Side-chain swaps in a minibinder against alpha-ribazole phosphatase

The target is alpha-ribazole phosphatase from Alphaproteobacteria.

Target sequence: MLILVRHTHVAGANGLCYGRHEVELAASFADEAEAVRAALPAIDAVYTSPAERCRALANRLGHGAIIDPRLHELDFGRWEGKRWDEISRADLDAWGADFVTGSPPGGESLTALAARANAFATEITLRHANNVVVAVTHGGVIRALVARDRGLALAEAFTVEAPPGSVHILTKLAPAGPVS

Starting binder sequence: SINPVVAAITMDIIAEDFDLTPEQLEQAKQARREYYAAYKKGKPSVEKFLKGLKKVLKPEDFQEIKKFVEKNN

Computed backbone of the complex, before any changes:
Amino acid sequence: MLILVRHTHVAGANGLCYGRHEVELAASFADEAEAVRAALPAIDAVYTSPAERCRALANRLGHGAIIDPRLHELDFGRWEGKRWDEISRADLDAWGADFVTGSPPGGESLTALAARANAFATEITLRHANNVVVAVTHGGVIRALVARDRGLALAEAFTVEAPPGSVHILTKLAPAGPVS
Amino acid sequence: SINPVVAAITMDIIAEDFDLTPEQLEQAKQARREYYAAYKKGKPSVEKFLKGLKKVLKPEDFQEIKKFVEKNN
Repeated sequence: MLILVRHTHVAGANGLCYGRHEVELAASFADEAEAVRAALPAIDAVYTSPAERCRALANRLGHGAIIDPRLHELDFGRWEGKRWDEISRADLDAWGADFVTGSPPGGESLTALAARANAFATEITLRHANNVVVAVTHGGVIRALVARDRGLALAEAFTVEAPPGSVHILTKLAPAGPVS
Repeated sequence: SINPVVAAITMDIIAEDFDLTPEQLEQAKQARREYYAAYKKGKPSVEKFLKGLKKVLKPEDFQEIKKFVEKNN
């Protein structure tokens, strides 16, 4: 069983596009981490994005969290650190018209993110058959994997809602049941 | 109209920056789902989307979202 968890609220998230840019956790972190823990079953293994905001939550879950770079957020390139309302309309519209194969300037496509996220999920499902595995990650990774789990096209991954501290159980990415 | 990516960014801003109850957050999510359903039918309405958000956001928070949505539309 693979469970995805989005990091908790960050401090000063004033409409920022932060992607891989490091940001501090909100003062509510301890309470949010406890709420996440209470929503999880017994855990056998924990994986985490390299981002500090993910590692902090993963360390609260125990089991000597393992850092995996494939869990990192979408690289937003030159947009990182800008407010969303400071990104030019032309650039945002061009990306929104083809965000699956296109990318933010100097950044990563959703297709590239999905490829690394799927490679992680495949490896973990094989390594941890019959175990409960938690991966602490970001909205982009959660959207890509949950969309696949639901049979949605990658172009519809934005329909997946992944607020801070959300927990997502993947059902179709687990090994198929016994074939009789 | 705004593309579905801008609507999704709007929801991320709301979920991260504003203090909503679970019920208010679900109502905001419903407004986005209705917007996308209409978008797929070729009948999107930014006005309807913003009216749905206005019902659940504080006035100052709503003005911030309206400015973002209208600036990118």

All structures here, and all judgments of whether binding rises, falls or holds, are computed rather than measured.

Round 1. Swapping I to W at position 9 gives a large loss in predicted affinity. In the starting design, our first parent, I9 sits in helix 1 and packs against the target's W84. The variant cannot be placed reliably on the target, so we have no new contacts to read, but an indole is probably too bulky here. I9 stays.

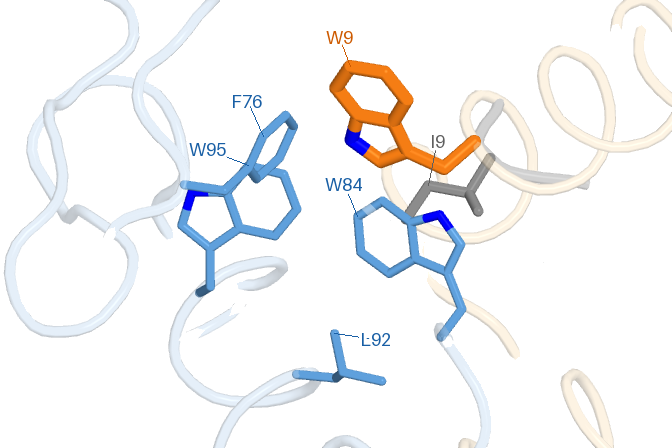
I to W at position 9 near the target's F76, W84, L92 and W95, with the old side chain gray, the new one orange and target residues blue. Throughout, dashed lines are the polar contacts of just the one model drawn; only those that persist from model to model count as bonds in the text.

Round 2. With E to K at position 60, the modelled interaction is essentially unaffected. Neither side chain makes a lasting contact with the target from this spot in helix 4, which is presumably why a charge reversal matters so little. The parent is unchanged.

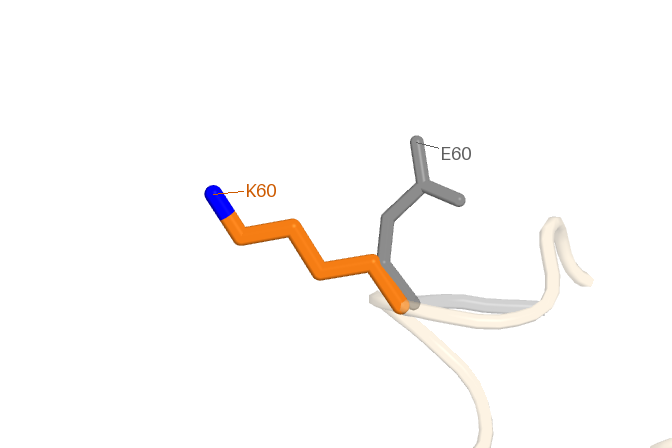
E to K at position 60, with no target residue near enough to draw.

Round 3. For A to S at position 15, predicted binding is steady. This helix 1 residue hydrogen-bonds to the target's H9 through its backbone, so serine can do the same. It also rests against the target's P163, to no evident advantage, and the swap is not kept.

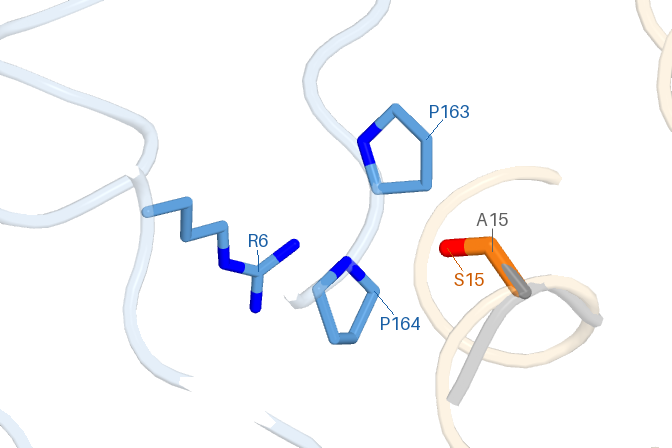
A to S at position 15, beside the target's R6, P163 and P164.

Round 4. The binder bearing D to E at position 12 and E to Q at position 64 is predicted to bind better than the parent. D12, in helix 1, forms a salt bridge with the target's R143; E12, one methylene longer, reaches R6 as well. Position 64, in helix 4, only grazes the target's R83 either way. The binder's N3 also trades packing on the target's G96 for a hydrogen bond to D93. The added salt bridge is the likeliest explanation, though the swaps are not separated. Both go into the new parent.

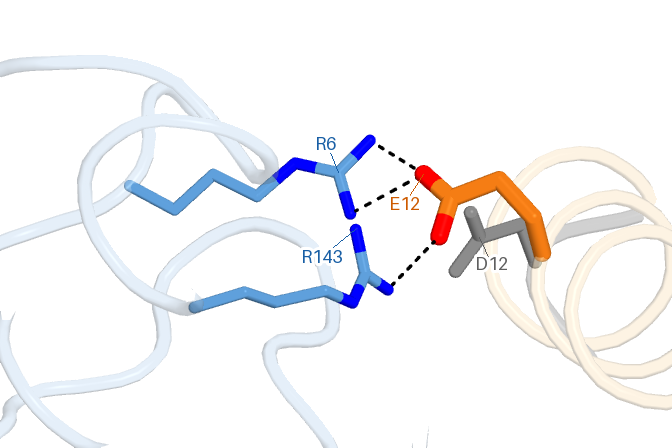
D to E at position 12, with the target's R6 and R143.

Round 5. Swapping E to D at position 16 leaves predicted affinity level. The shorter helix 1 acid keeps the salt bridge to the target's R6, and exchanges packing on A13 and Y18 for a hydrogen bond to Y18 and packing on P164. Either length apparently delivers the carboxylate. E16 stays.

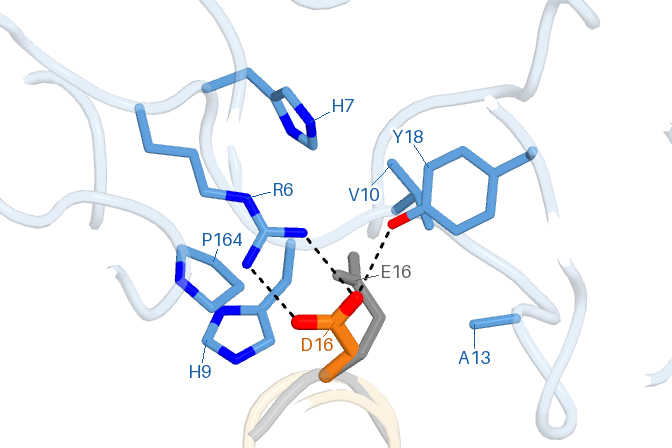
E to D at position 16, among target residues including R6, Y18 and P164.

Round 6. With A to L at position 15 and K to V at position 29, the computed interaction hardly changes. L15 keeps the backbone bond to the target's H9 and the contact with P163. In helix 2, V29 lies against the target's E161 as the lysine does, although the binder's R33 loses its salt bridge to that glutamate. The aliphatic pair seems tolerated, but is not kept.

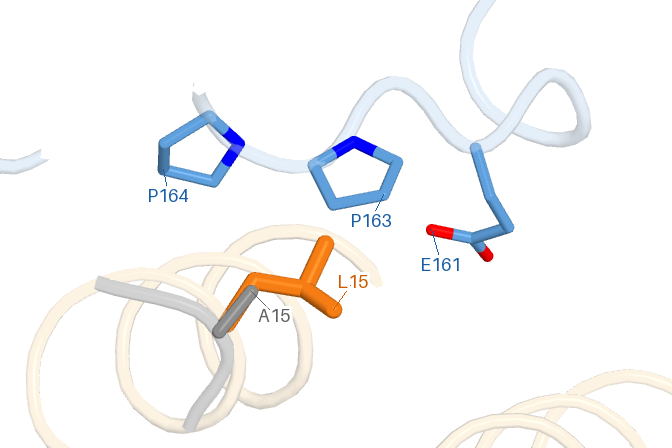
A to L at position 15, beside the target's E161, P163 and P164.

Round 7. For A to T at position 8 with R to E at position 33, predicted binding is lower. T8, in helix 1, still packs on the target's F158 and adds a hydrogen bond to its backbone. In helix 2, E33 gives up the arginine's salt bridge to the target's E161 and finds no replacement. I suspect the charge reversal, but cannot clear the threonine, since other variants lose that bridge without penalty. Both are dropped.

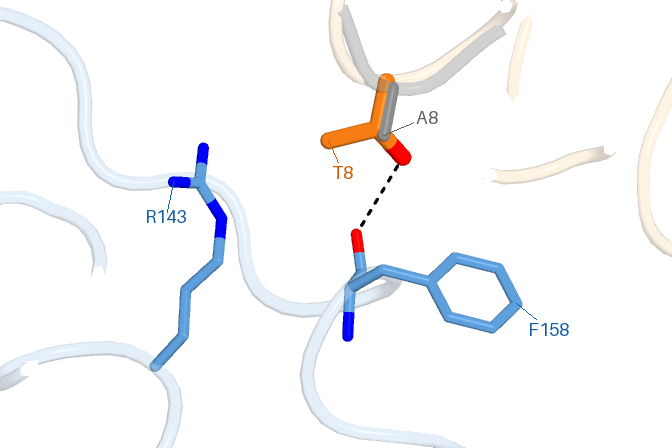
A to T at position 8, with the target's R143 and F158.

Round 8. The binder carrying V to Y at position 5 and N to S at position 73 is expected to bind less well than the parent. V5, early in helix 1, nestles against the target's W95, G96 and F99; tyrosine leaves G96 and meets F158. The terminal residue keeps its backbone bond to the target's R89. The ring may fit this hydrophobic patch less well, although neither swap is tested alone. The parent stands.

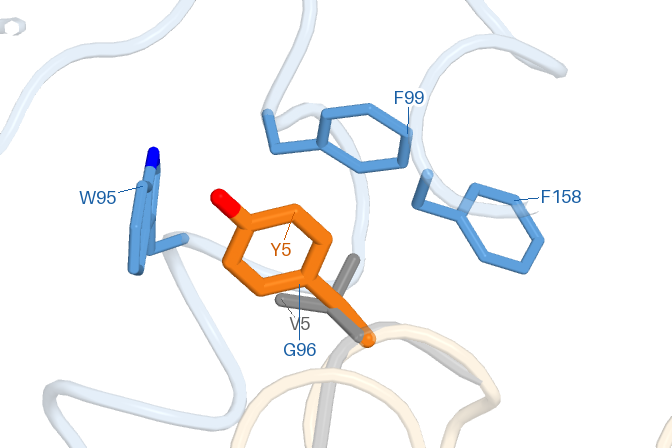
V to Y at position 5, against the target's W95, G96, F99 and F158.

Round 9. Swapping N to M at position 72 gives about the same predicted affinity. At the end of helix 4, N72 only brushes the target's R89 and L92, whereas methionine packs on both and makes a backbone hydrogen bond to R89. Meanwhile the binder's K71 and N73 lose hydrogen bonds to the target's I87 and R89, respectively. It looks like an even trade, and N72 stays.

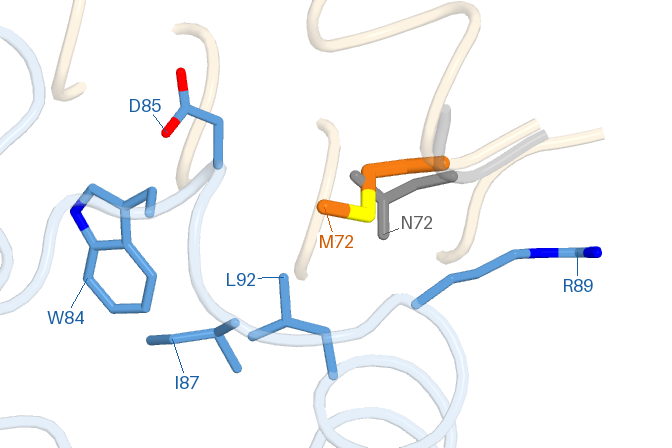
N to M at position 72, near target residues including R89 and L92.

Round 10. With A to R at position 15 and F to K at position 68, the modelled interaction suffers badly, and no dependable bound arrangement emerges. In the parent, F68 of helix 4 packs on the target's W84, D85 and L92, and lysine is probably a poor substitute on that largely hydrophobic surface. R15 could also contribute, by bringing positive charge near the target's R6. Neither is kept.

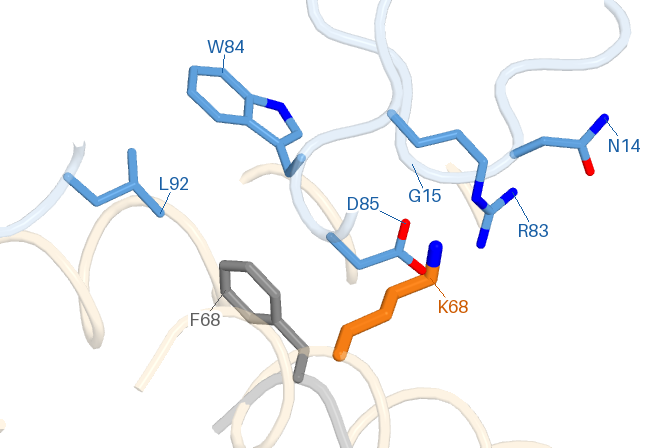
F to K at position 68, overlaid on the earlier design's pose, near target residues including W84, D85 and L92.

Round 11. For E to H at position 12, computed binding is lower. The salt bridges to the target's R6 and R143 disappear, and histidine merely skims R6, Y18 and W84. This single swap is good evidence that the arginines favor a carboxylate here, and E12 stays.

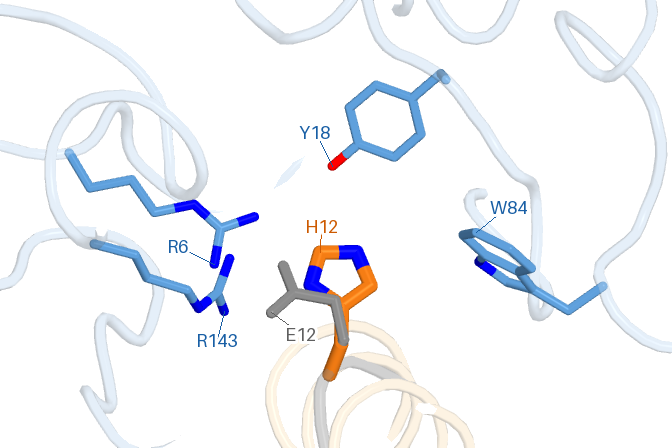
E to H at position 12, with the target's R6, Y18, W84 and R143.

Round 12. The binder with A to Y at position 15 is predicted to hold the target about as well as the parent. Tyrosine preserves the contacts with the target's H9 and P163, and both packs on and hydrogen-bonds to E161. The binder's R33 loses its bridge to E161, perhaps cancelling any benefit. There is evidently room for a ring, but A15 stays.

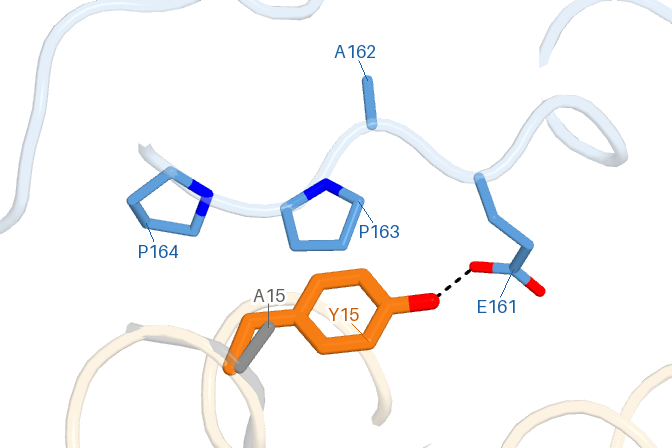
A to Y at position 15, along the target's E161 to P164.

Round 13. Swapping D to E at position 17 causes a large drop in predicted affinity. Both acids, in helix 1, pack on the target's A13 and N14 and hydrogen-bond to the backbone of N14 and G15. Elsewhere, the binder's V6 and F68 pick up contacts with the target's R89, while K71 and N73 lose hydrogen bonds. The contacts do not explain so steep a fall. D17 stays.

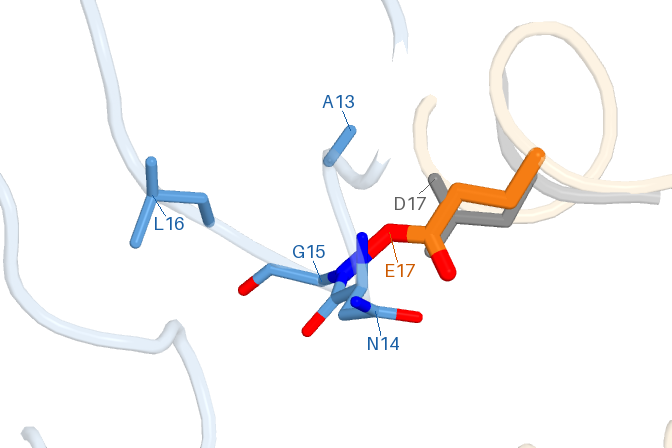
D to E at position 17, beside the target's A13, N14, G15 and L16.

Round 14. With N to K at position 3 and D to L at position 17, the predicted interaction suffers. In the binder's opening loop, K3 exchanges the hydrogen bond to the target's D93 for packing on G96 and A97. L17 has no polar side chain to engage the backbone of the target's N14 and G15, and scarcely reaches N14. Either loss could matter, and both swaps are dropped.

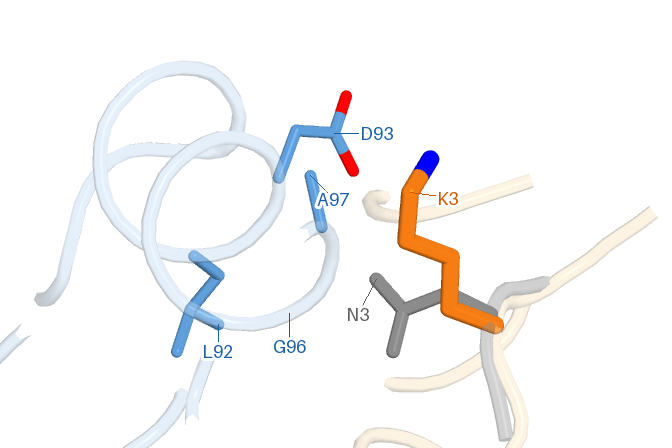
N to K at position 3, near the target's L92, D93, G96 and A97.

Round 15. For K to Y at position 29, predicted binding is higher. Lysine packs only on the target's E161, with no salt bridge, while tyrosine covers P163 too. Aromatic rings sit well against proline, which plausibly explains the gain. It comes despite the binder's E26 lying near the like-charged E161, and D17 losing its hydrogen bond to the target's N14. This variant becomes the parent.

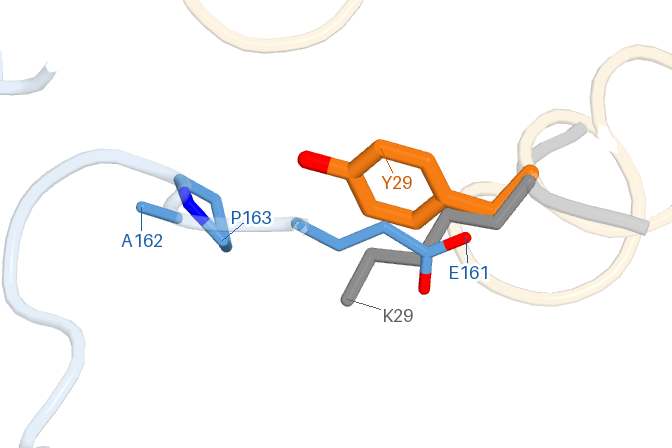
K to Y at position 29, against the target's E161, A162 and P163.

Round 16. The binder bearing A to F at position 15 and K to M at position 71 is computed to bind more weakly than the parent. F15 keeps the backbone bond to the target's H9 and packs on R6, P163 and P164. In helix 4, M71 gains contacts with the target's R89 but forfeits lysine's hydrogen bonds to the backbone of D85 and I87. Since the previous parent tolerates tyrosine at 15, I lean toward the missing amine as the cause, without proof. Neither is kept.

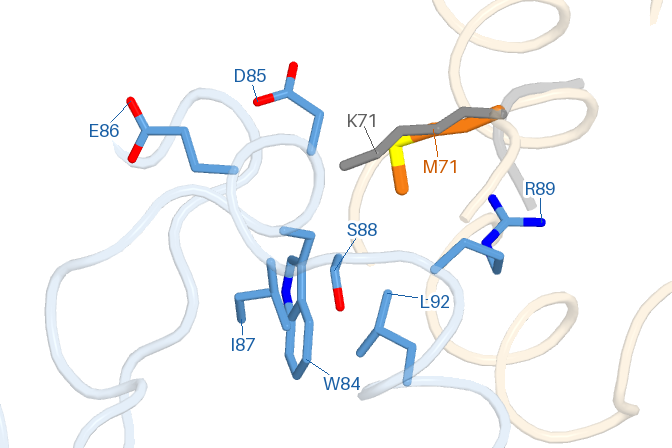
K to M at position 71, near target residues including D85, I87 and R89.

Round 17. Swapping E to Y at position 12 and E to M at position 16 lowers predicted affinity. Y12 hardly reaches the target's R143, and M16 settles against H9, V10 and P164. The glutamates' salt bridges and the hydrogen bond to the target's Y18 are gone, and nonpolar packing apparently cannot compensate. Both glutamates stay.

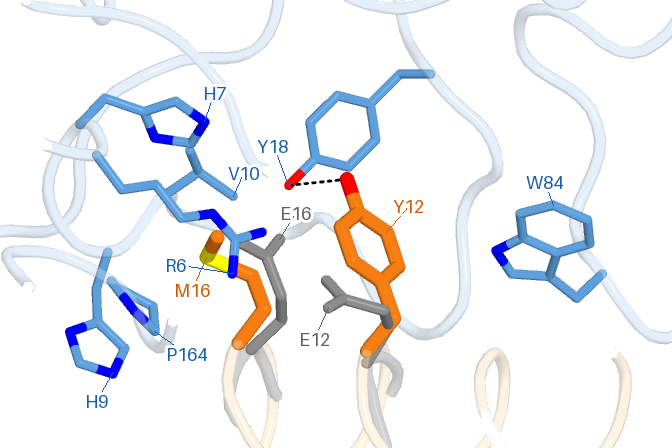
E to M at position 16 and E to Y at position 12, among target residues including R6, H9, V10 and P164.

Round 18. With E to S at position 16 and Y to R at position 29, the modelled interaction suffers severely. Short, uncharged S16 loses the salt bridge to the target's R6 and the hydrogen bond to Y18. R29 still packs on the target's E161 and P163 and adds a salt bridge to E161. The lost acid is the natural suspect, but the favorable ring goes too, so the blame cannot be divided. The parent stands.

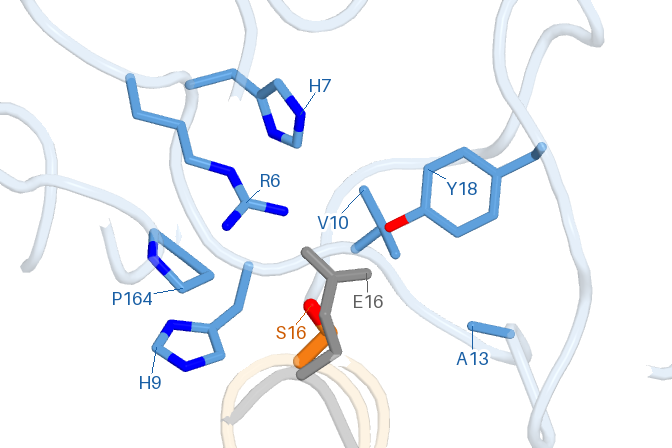
E to S at position 16, among target residues including R6, H9 and Y18.

The best design is the round 15 variant, carrying D to E at position 12, K to Y at position 29 and E to Q at position 64. It is predicted to bind far better than the starting design, with a confidently modelled interface.

Final binder sequence: SINPVVAAITMEIIAEDFDLTPEQLEQAYQARREYYAAYKKGKPSVEKFLKGLKKVLKPEDFQQIKKFVEKNN

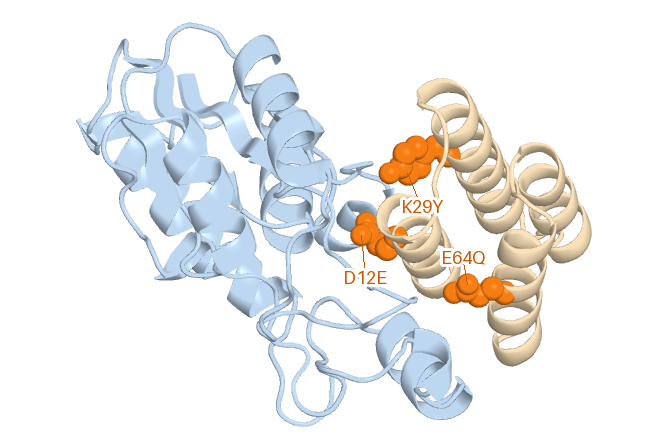
The whole final complex, with the target pale blue, the binder pale orange and side chains that differ from the start as orange spheres.

The predictions favor acids on helix 1: glutamate at 12 for the target's R6 and R143, either acid at 16 for R6 and Y18, and specifically aspartate at 17 against its A13 to G15 loop. They favor tyrosine at 29 over the target's E161 and P163, and isoleucine at 9 against W84. Less certainly, because the evidence comes from paired swaps, they favor keeping the binder's V5 and F68 for hydrophobic packing, N3 and K71 for hydrogen bonds, and R33 opposite the target's E161. Position 15 accepts serine, leucine or tyrosine without predicted gain, and 60 and 72 offer nothing in the swaps tried. The things to avoid are tryptophan at 9, lengthening the acid at 17, removing the charge at 12 or probably 16, and counting on extra contacts alone to improve predicted binding.